Binding the probable chemoreceptor glutamine deamidase CheD, from an unclassified member of the Spirochaetota, poses a problem of mixed chemistry. The site is built largely from loops, where greasy methionines and leucines lie among lysines and exposed backbone. A partner has to cover the oily parts without stranding the polar groups next door.

The target sequence is: MGNGTYVVKMAEISVIENNGGPPLNLKTTLGSCVGIILTDKKSGVHGLAHIMLPEMLKRDTSLGKYADTAIPALLTEMKEKGAKQKDIRAFLLGGACMFSFTGSVGMAVIGDRNVEAAQRMLGEFDIPVVFQETGGNSGRTVLFNSGTGKVSIKTLQKIT

The starting design, a helical minibinder of 64 residues, is: MKKYFKELEGLSPEERRKKYDEFLDDRDRRLEELGDPDSPEANDLFVEMQMVEAAELELEKEEQ

Computed backbone of the complex, before any changes:
């Protein structure tokens, strides 16, 4: 992990604290997967989950893999580090469809299903979504900066 | 990708899920190494990952 940037891989979660040192960053790269950023600016505690499936229908120990397990897992770890749920805000990113056309409806909509599940779970915890850039047809590289509280997005540009 | 899925047909659902997760982890690592989502190589990885992600969702539903 270079220079205070923590790469969050598919099915992972990561929580960072800004304790007055140099800003730390959370980074992830998203196609049809969804990045869920939870940020508490008062405590300086922030987290990112890179989920790939909407909900855990079978027993699985990979809590970061699903929207309905990753969000509670992020909240638990953030609260352990001093975050307060009333202060937490959410950013949602990703959920693209990388196909221009597909014969399978299930394959084409998985990004939308991930976004919908994340939105539903955040609503159940009363966590406001204050930024959302989801859907579309392009991959995204996402960088959250703990010093500014802002997200930067790099996406595939269509040249035509 | 047809060959990839065909090679897994004989595996149990749990074994197939592990293979899907391994595939996805490998492609996710390759995406990070590329560093730039604006390339044909990155697009191919994203497409393959979406195909396997969808297969894993279908597998999960079948075992309900």
């Amino acid at each position: 992990m270079g220079n205070g940037t923590y790469v969050v891989k598919m099915a992972e979660i990561s929580v960072i604290e800004n304790n007055g040192g140099p800003p730390l960053n959370l980074k992830t790269t998203l196609g049809s997967c969804v990045g869920i950023i939870l940020t508490d600016k008062k405590s300086g505690v922030h987290g990112l989950a890179h989920i790939m499936l909407p909900e855990m229908l079978k027993r699985d120990t990979s809590l970061g893999k699903y929207a309905d397990t990753a969000i509670p897992a992020l909240l638990t770890e953030m609260k352990e580090k001093g975050a307060k749920q009333k202060d937490i805000r959410a950013f949602l990113l990703g959920g693209a469809c990388m196909f221009s056309f597909t014969g399978s409806v299930g394959m084409a909509v998985i990004g939308d299903r991930n976004v919908e599940a994340a939105q539903r779970m955040l609503g159940e915890f009363d966590i406001p979504v204050v930024f959302q850039e989801t859907g579309g047809n392009s991959g995204r590289t996402v960088l959250f900066n703990s010093g500014t509280g802002k997200v930067s997005i790099k996406t595939l540009q269509k040249i035509t | 990708m047809k060959k990839y899925f065909k090679e897994l047909e004989g595996l149990s659902p749990e074994e197939r899920r592990k293979k899907y997760d391994e595939f996805l982890d490998d492609r996710d690592r390759r995406l990070e190494e590329l560093g730039d989502p604006d390339s044909p190589e990155a697009n191919d990885l994203f497409v393959e990952m979406q195909m396997v992600e969808a297969a894993e969702l279908e597998l999960e539903k079948e075992e309900q």

Every structure and outcome here is computed, and nothing has been measured. Each round alters the best design so far and is compared with it. The residues being changed are always the binder's, and the residues they touch are the target's.

Round one puts serine in place of Pro37 and asparagine in place of Asp38, both in a binder loop. The proline grazes the target around Lys154, and the aspartate rests on Leu156. Predicted binding comes out level, so the starting design stays. The serine finds no lasting partner, while the asparagine hydrogen-bonds to the backbone of the target's Gln157, apparently an even trade.

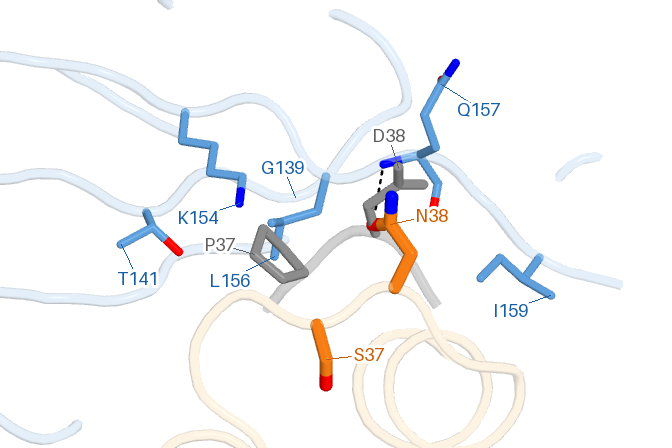
Serine at 37 and asparagine at 38 near the target's Lys154, Leu156 and Gln157, with old side chains gray, new ones orange and target residues blue. The close-ups each come from a single predicted structure, whose polar contacts are dashed; the text counts only contacts that most of the models share.

Round two tries arginine in place of Met49, which lies against the target's Met10 from the binder's third helix. As far as predicted binding goes, this is severely detrimental. The arginine reaches the backbone of Thr29, the binder shifts, and its second helix loses several contacts. A charged group is probably a poor substitute for methionine in this greasy spot.

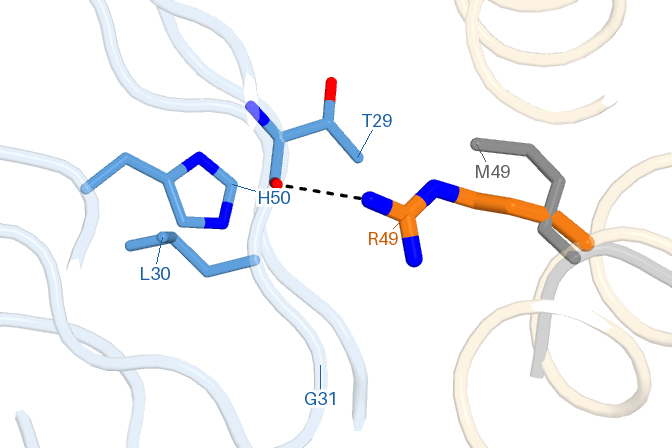
Arginine at 49 with the target's Thr29, Leu30, Gly31 and His50.

Round three brings aspartate in place of Glu14, a second-helix residue that just brushes the target's Lys58. The model reports essentially unaltered binding, and the change is left behind. Aspartate does form a salt bridge with that lysine, but ion pairs at an interface's edge often earn little because water competes for them.

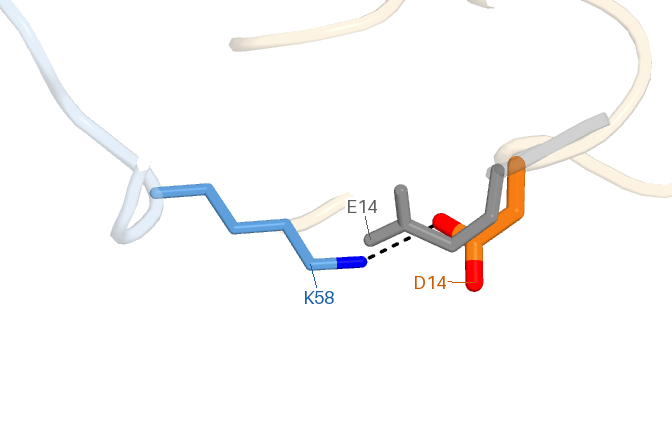
Aspartate at 14 with the target's Lys58.

Round four has methionine in place of Glu53, which hydrogen-bonds to the target's Ser32 and Asn114 and leans on Met52 and Ile110. This renders the binder far less potent in the prediction. It docks differently, with the methionine among the target's Met52, Leu53, Leu57, Lys65 and Tyr66. The long greasy chain may favor that patch over its old, partly polar surroundings.

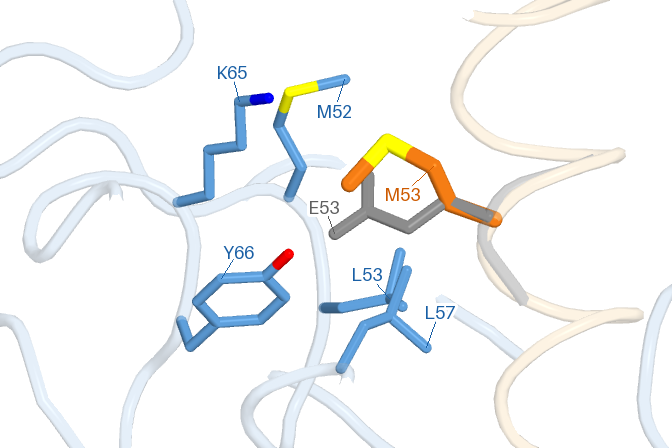
Methionine at 53 with the target's Met52, Leu53, Leu57, Lys65 and Tyr66.

Round five combines lysine in place of Met51 with glutamine in place of Ala54. Both old residues touch the target's Met107, and the methionine also meets Phe99. The computed result is a heavy loss. The binder can no longer be placed with any confidence, so the reason is a guess: polar groups may be unwelcome on this oily surface.

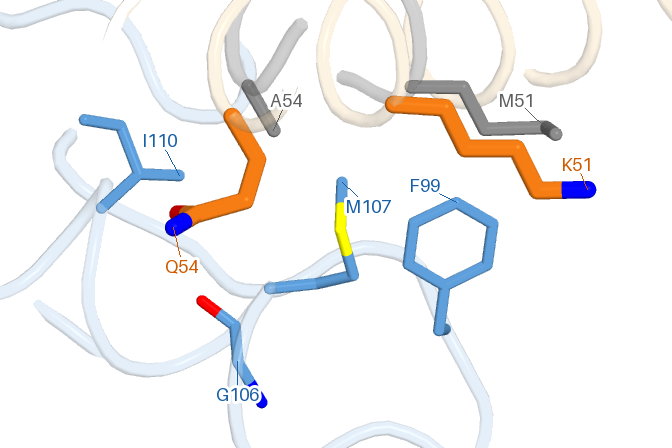
Lysine at 51 and glutamine at 54 with the target's Phe99, Met107 and Ile110.

Round six uses histidine in place of Phe46 and methionine in place of Ala54. The phenylalanine nestles among the target's Thr29, Leu30, Gly31, Met98 and Gly139, and the alanine sits on Met107. For modelled binding, the pair is detrimental. Histidine loses Thr29, methionine lands on Phe99 and Ile110, and the binder's Gln50 gives up a hydrogen bond to the backbone of the target's Met107. Either the more polar ring or the added bulk could be responsible.

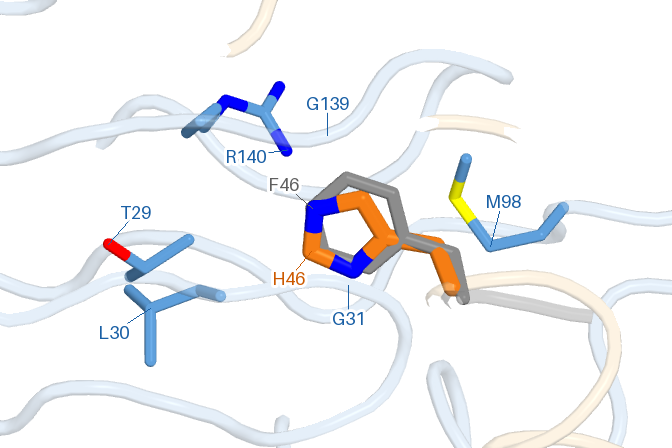
Histidine at 46 with the target's Thr29, Leu30, Gly31, Met98 and Gly139.

Round seven sets histidine in place of Leu24 and phenylalanine in place of the binder's Leu57. The first leucine covers the target's Met10 and Met52, the second its Leu53 and Ile110. The model gives badly impaired binding. The binder adopts another orientation, with histidine against Lys9 and phenylalanine keeping only Ile110. Uncovering the methionines is a plausible cost, though the two changes cannot be separated.

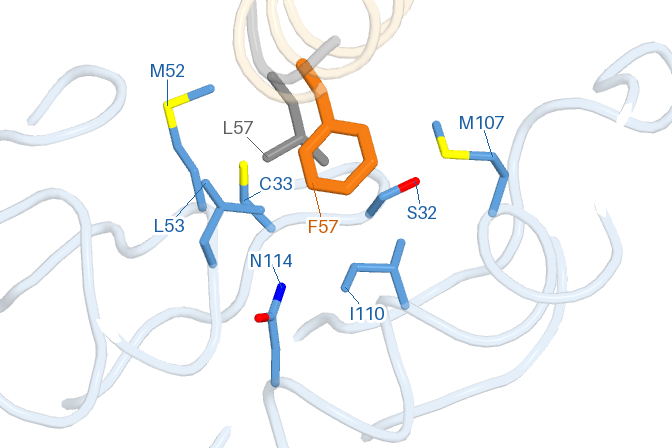
Phenylalanine at 57 with the target's Met52, Leu53, Met107 and Ile110.

Round eight places glutamate in place of Gln64, the binder's terminal residue, which touches the target's Leu57 and hydrogen-bonds to its backbone. This leaves the binder neither more nor less potent in the prediction, and it is not kept. The glutamate makes no lasting contact, but the binder's Glu60 gains a hydrogen bond to the target's Tyr66, perhaps compensating.

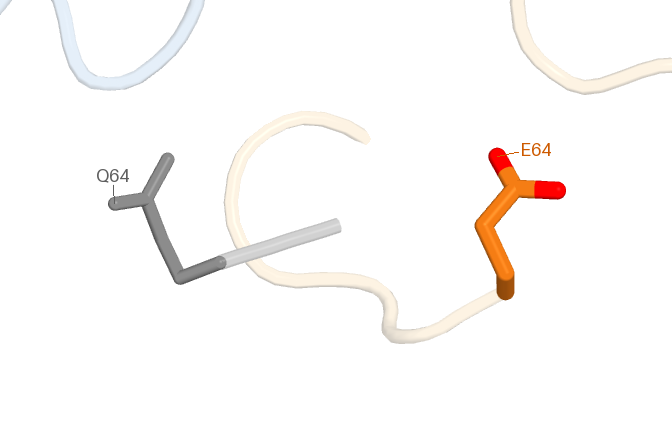
Glutamate at 64, with no target residue near enough to draw.

Round nine tries glycine in place of Asp38, the loop residue resting on the target's Leu156. The computed result is a gain, and this becomes the best design so far. Glycine hardly reaches Leu156, but the backbone of the binder's Gly35 now hydrogen-bonds to the target's Lys154, and the binder's Pro37 settles against Arg140. The binder's Asp36 and Glu63 lose their salt bridges. Glycine's backbone freedom probably lets the loop seat itself better, something asparagine did not appear to achieve.

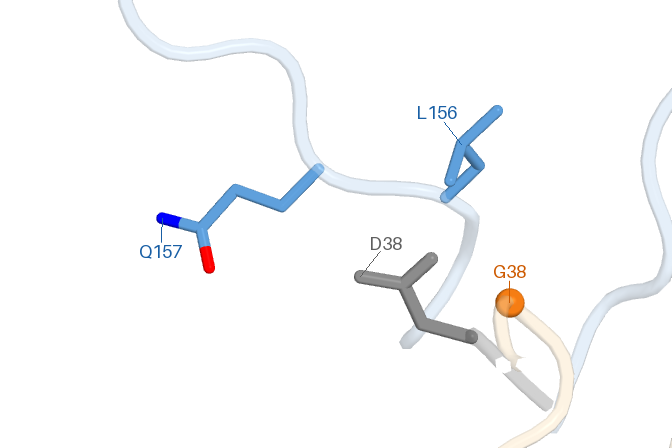
Glycine at 38 with the target's Leu156 and Gln157.

Round ten, now carrying Gly38, puts leucine in place of Phe46, the ring lying between the target's Thr29 to Gly31 stretch, Met98 and Gly139. For predicted binding, this is detrimental. Leucine holds only Gly31 and Met98, and the loop's new hydrogen bond to the target's Lys154 disappears. Greasiness alone seems insufficient where a broad, flat ring fits.

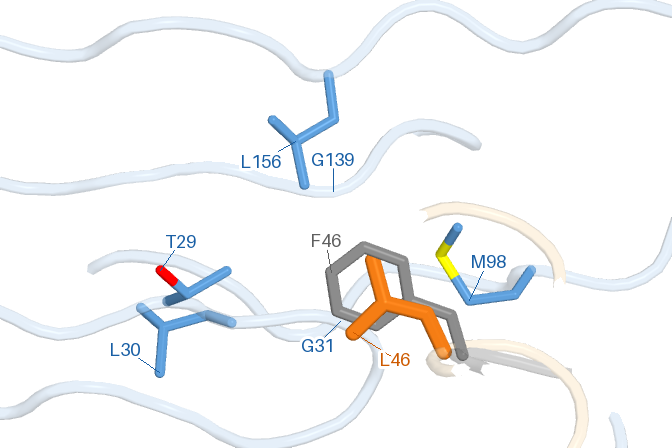
Leucine at 46 with the target's Thr29, Leu30, Gly31, Met98 and Gly139.

Round eleven pairs asparagine in place of Asp21 with tyrosine in place of Glu60. The aspartate forms a salt bridge with the target's Lys65, and the glutamate touches the target's Leu57 and hydrogen-bonds to its backbone. Modelled binding is sharply impaired. Neither newcomer holds a contact, and the binder shifts, losing links to the target's Lys9, Lys27 and Lys154. Removing two acids from a lysine-rich site may loosen the whole arrangement.

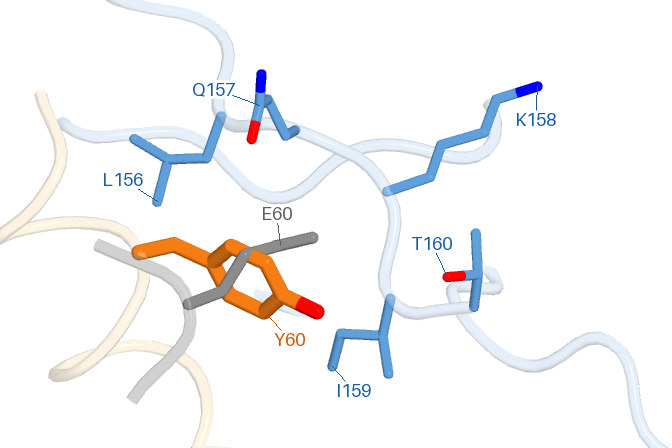
Tyrosine at 60 with the target's Leu156 through Thr160.

Round twelve has tyrosine in place of Phe46 and isoleucine in place of Glu63. The ring sits in its niche by the target's Gly31 and Met98, while the glutamate only skims Lys58. Together they render the binder much less potent in the prediction. Tyrosine keeps the ring's neighbors and isoleucine leans on Lys58, yet polar links to the target's Lys9 and Lys154 vanish. The contacts do not say which change is to blame.

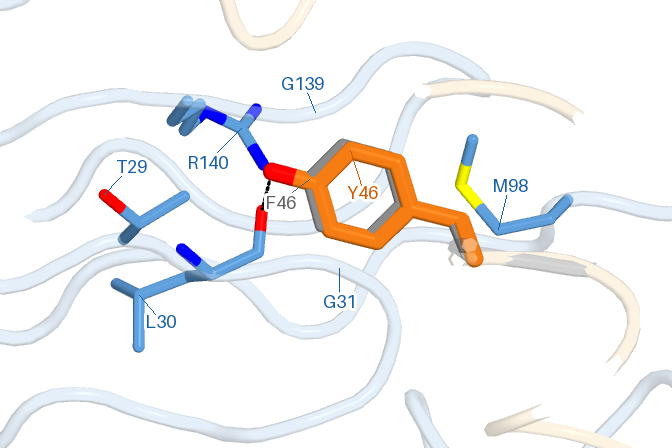
Tyrosine at 46 with the target's Thr29, Leu30, Gly31, Met98 and Gly139.

Round thirteen brings glutamate in place of Gln50, which lies against the target's Ser32, Phe99 and Ile110 and hydrogen-bonds to the backbones of Met98 and Met107. Predicted binding is on a par, so glutamine stays. Glutamate preserves everything except the bond to Met107, as might be expected without an amide donor. Shape may matter more here than that bond.

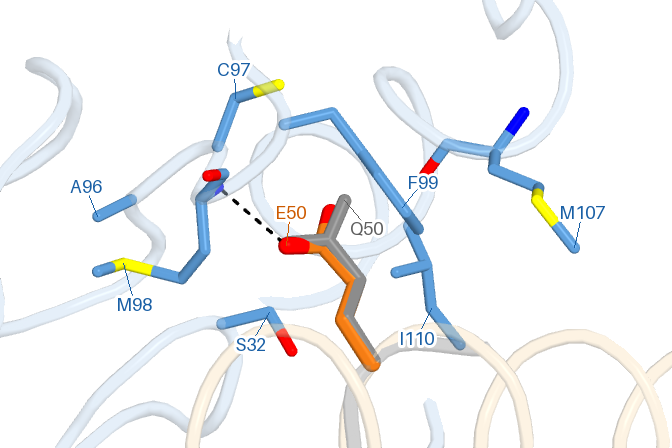
Glutamate at 50 with the target's Ser32, Met98, Phe99, Met107 and Ile110.

Round fourteen uses glutamine in place of Asp28, which at this stage pairs with the target's Lys9, touches Met10 and hydrogen-bonds to its backbone. For computed binding, this is detrimental. Glutamine bonds to the backbone of Thr29 instead, and the binder's Asp25 and Glu32 lose their salt bridges too. The short acid probably keeps this helix aligned with the target's lysines.

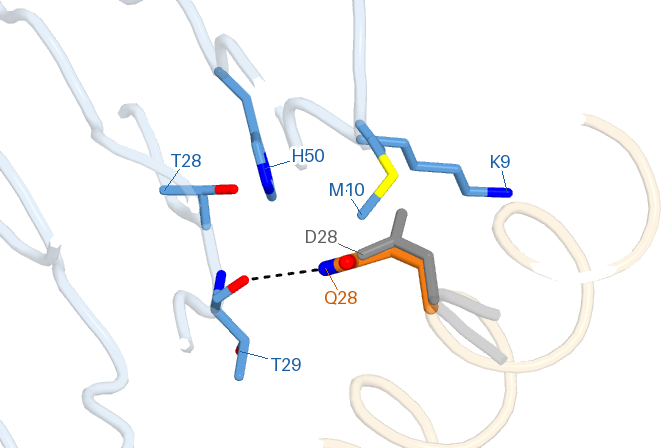
Glutamine at 28 with the target's Lys9, Met10 and Thr29.

Round fifteen puts tyrosine in place of Phe46 on its own, in the niche lined by the target's Thr29, Leu30, Gly31, Met98 and Gly139. The model shows greatly impaired binding. The ring keeps those neighbors and adds Leu156, but links to the target's Lys9 and Lys154 break. The added hydroxyl, perhaps lacking room or a partner, is therefore enough to account for round twelve.

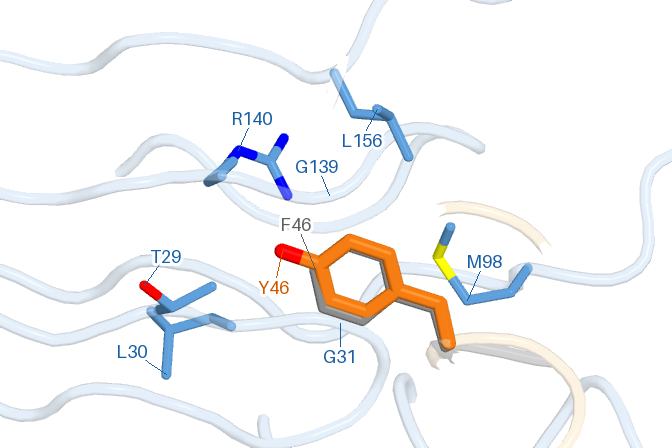
Tyrosine at 46 with the target's Thr29, Gly31, Met98, Gly139 and Leu156.

Round sixteen combines alanine in place of Glu53, the hydrogen-bonding partner of the target's Ser32, with leucine in place of Lys61, which sits near the like charge of Arg113. The pair makes the binder neither more nor less potent in the prediction and is not adopted. Both new side chains make only glancing contact. Relieved repulsion may offset the lost bonding, or the glutamate may be dispensable, which would make round four's trouble the methionine itself.

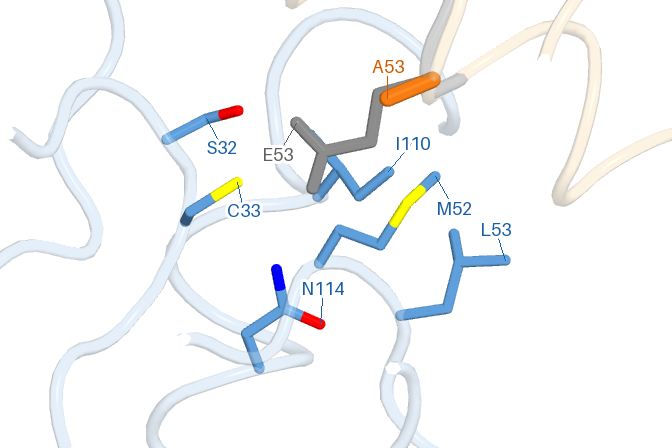
Alanine at 53 with the target's Ser32, Met52, Ile110 and Asn114.

Round seventeen sets leucine in place of Asp21 and glutamine in place of Glu60, the acids that engage the target's Lys65 and Leu57, respectively. The computed result is a large loss. Leucine finds no partner, whereas glutamine keeps the backbone bond to the target's Leu57 and adds one to Tyr66. That casts suspicion on the missing Lys65 salt bridge, although Asp21 is never changed alone.

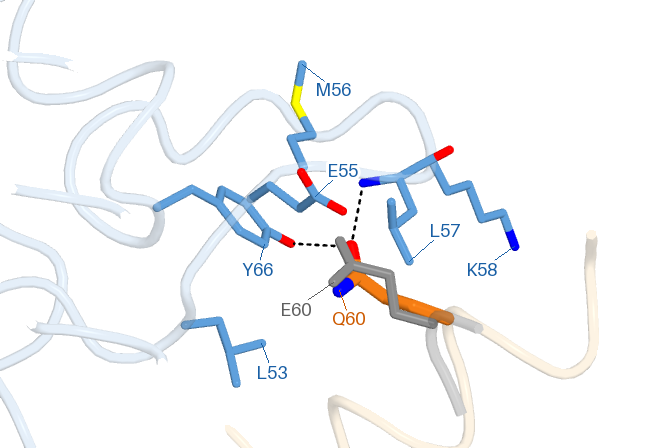
Glutamine at 60 with the target's Leu57 and Tyr66.

Round eighteen tries arginine in place of Asn43, which grazes the target's Met98, and tyrosine in place of the binder's Leu57, which covers Leu53 and Ile110. For predicted binding, the pair is beneficial, and both changes are kept. Arginine makes no lasting contact. Tyrosine retains the old partners, spreads onto the target's Pro54 and Glu55, and hydrogen-bonds to Glu55, which round seven's phenylalanine could not do with its side chain. Tyrosine is the likelier contributor, but it is not tested alone.

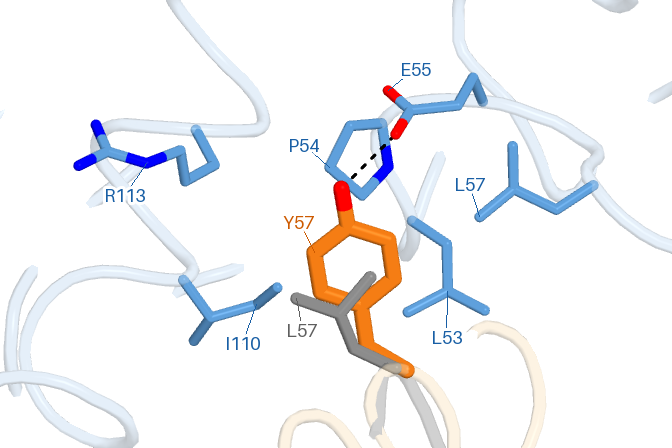
Tyrosine at 57 with the target's Leu53, Pro54, Glu55 and Ile110.

The best design overall carries Gly38, Arg43 and Tyr57. It is predicted to bind far better than the start, with a confidently modelled interface.

Its sequence is: MKKYFKELEGLSPEERRKKYDEFLDDRDRRLEELGDPGSPEARDLFVEMQMVEAAEYELEKEEQ

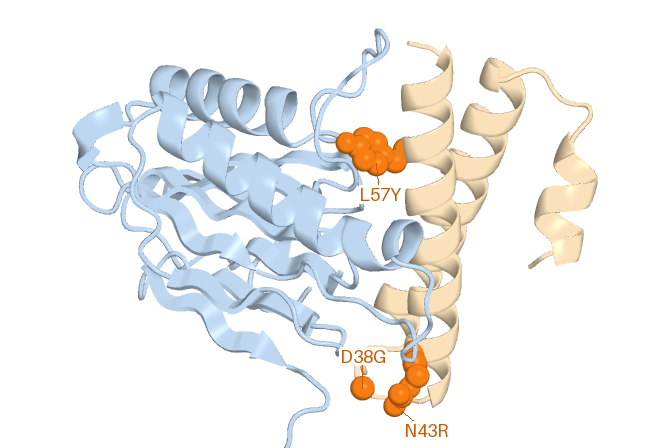
The final complex, with the target pale blue, the binder pale orange and the side chains that differ from the start as orange spheres.

For this target, the predictions favor a greasy core supplied mainly by the binder's third helix. They prefer phenylalanine at 46, methionine at 49 and, on evidence from paired changes, nonpolar residues at 24, 51 and 54 against the target's methionines and Phe99. Position 50 accepts glutamine or glutamate. Tyrosine appears to suit 57, where it can cover a greasy patch and reach the target's Glu55.

Around that core, the predictions favor aspartate at 28, probably an acid at 21 facing the target's Lys65, and a flexible glycine at 38. The changes tried at 14 and 64 matter little. The ones to avoid are tyrosine or leucine at 46, arginine at 49, methionine at 53, and stripping the acids from 21 and 60 together.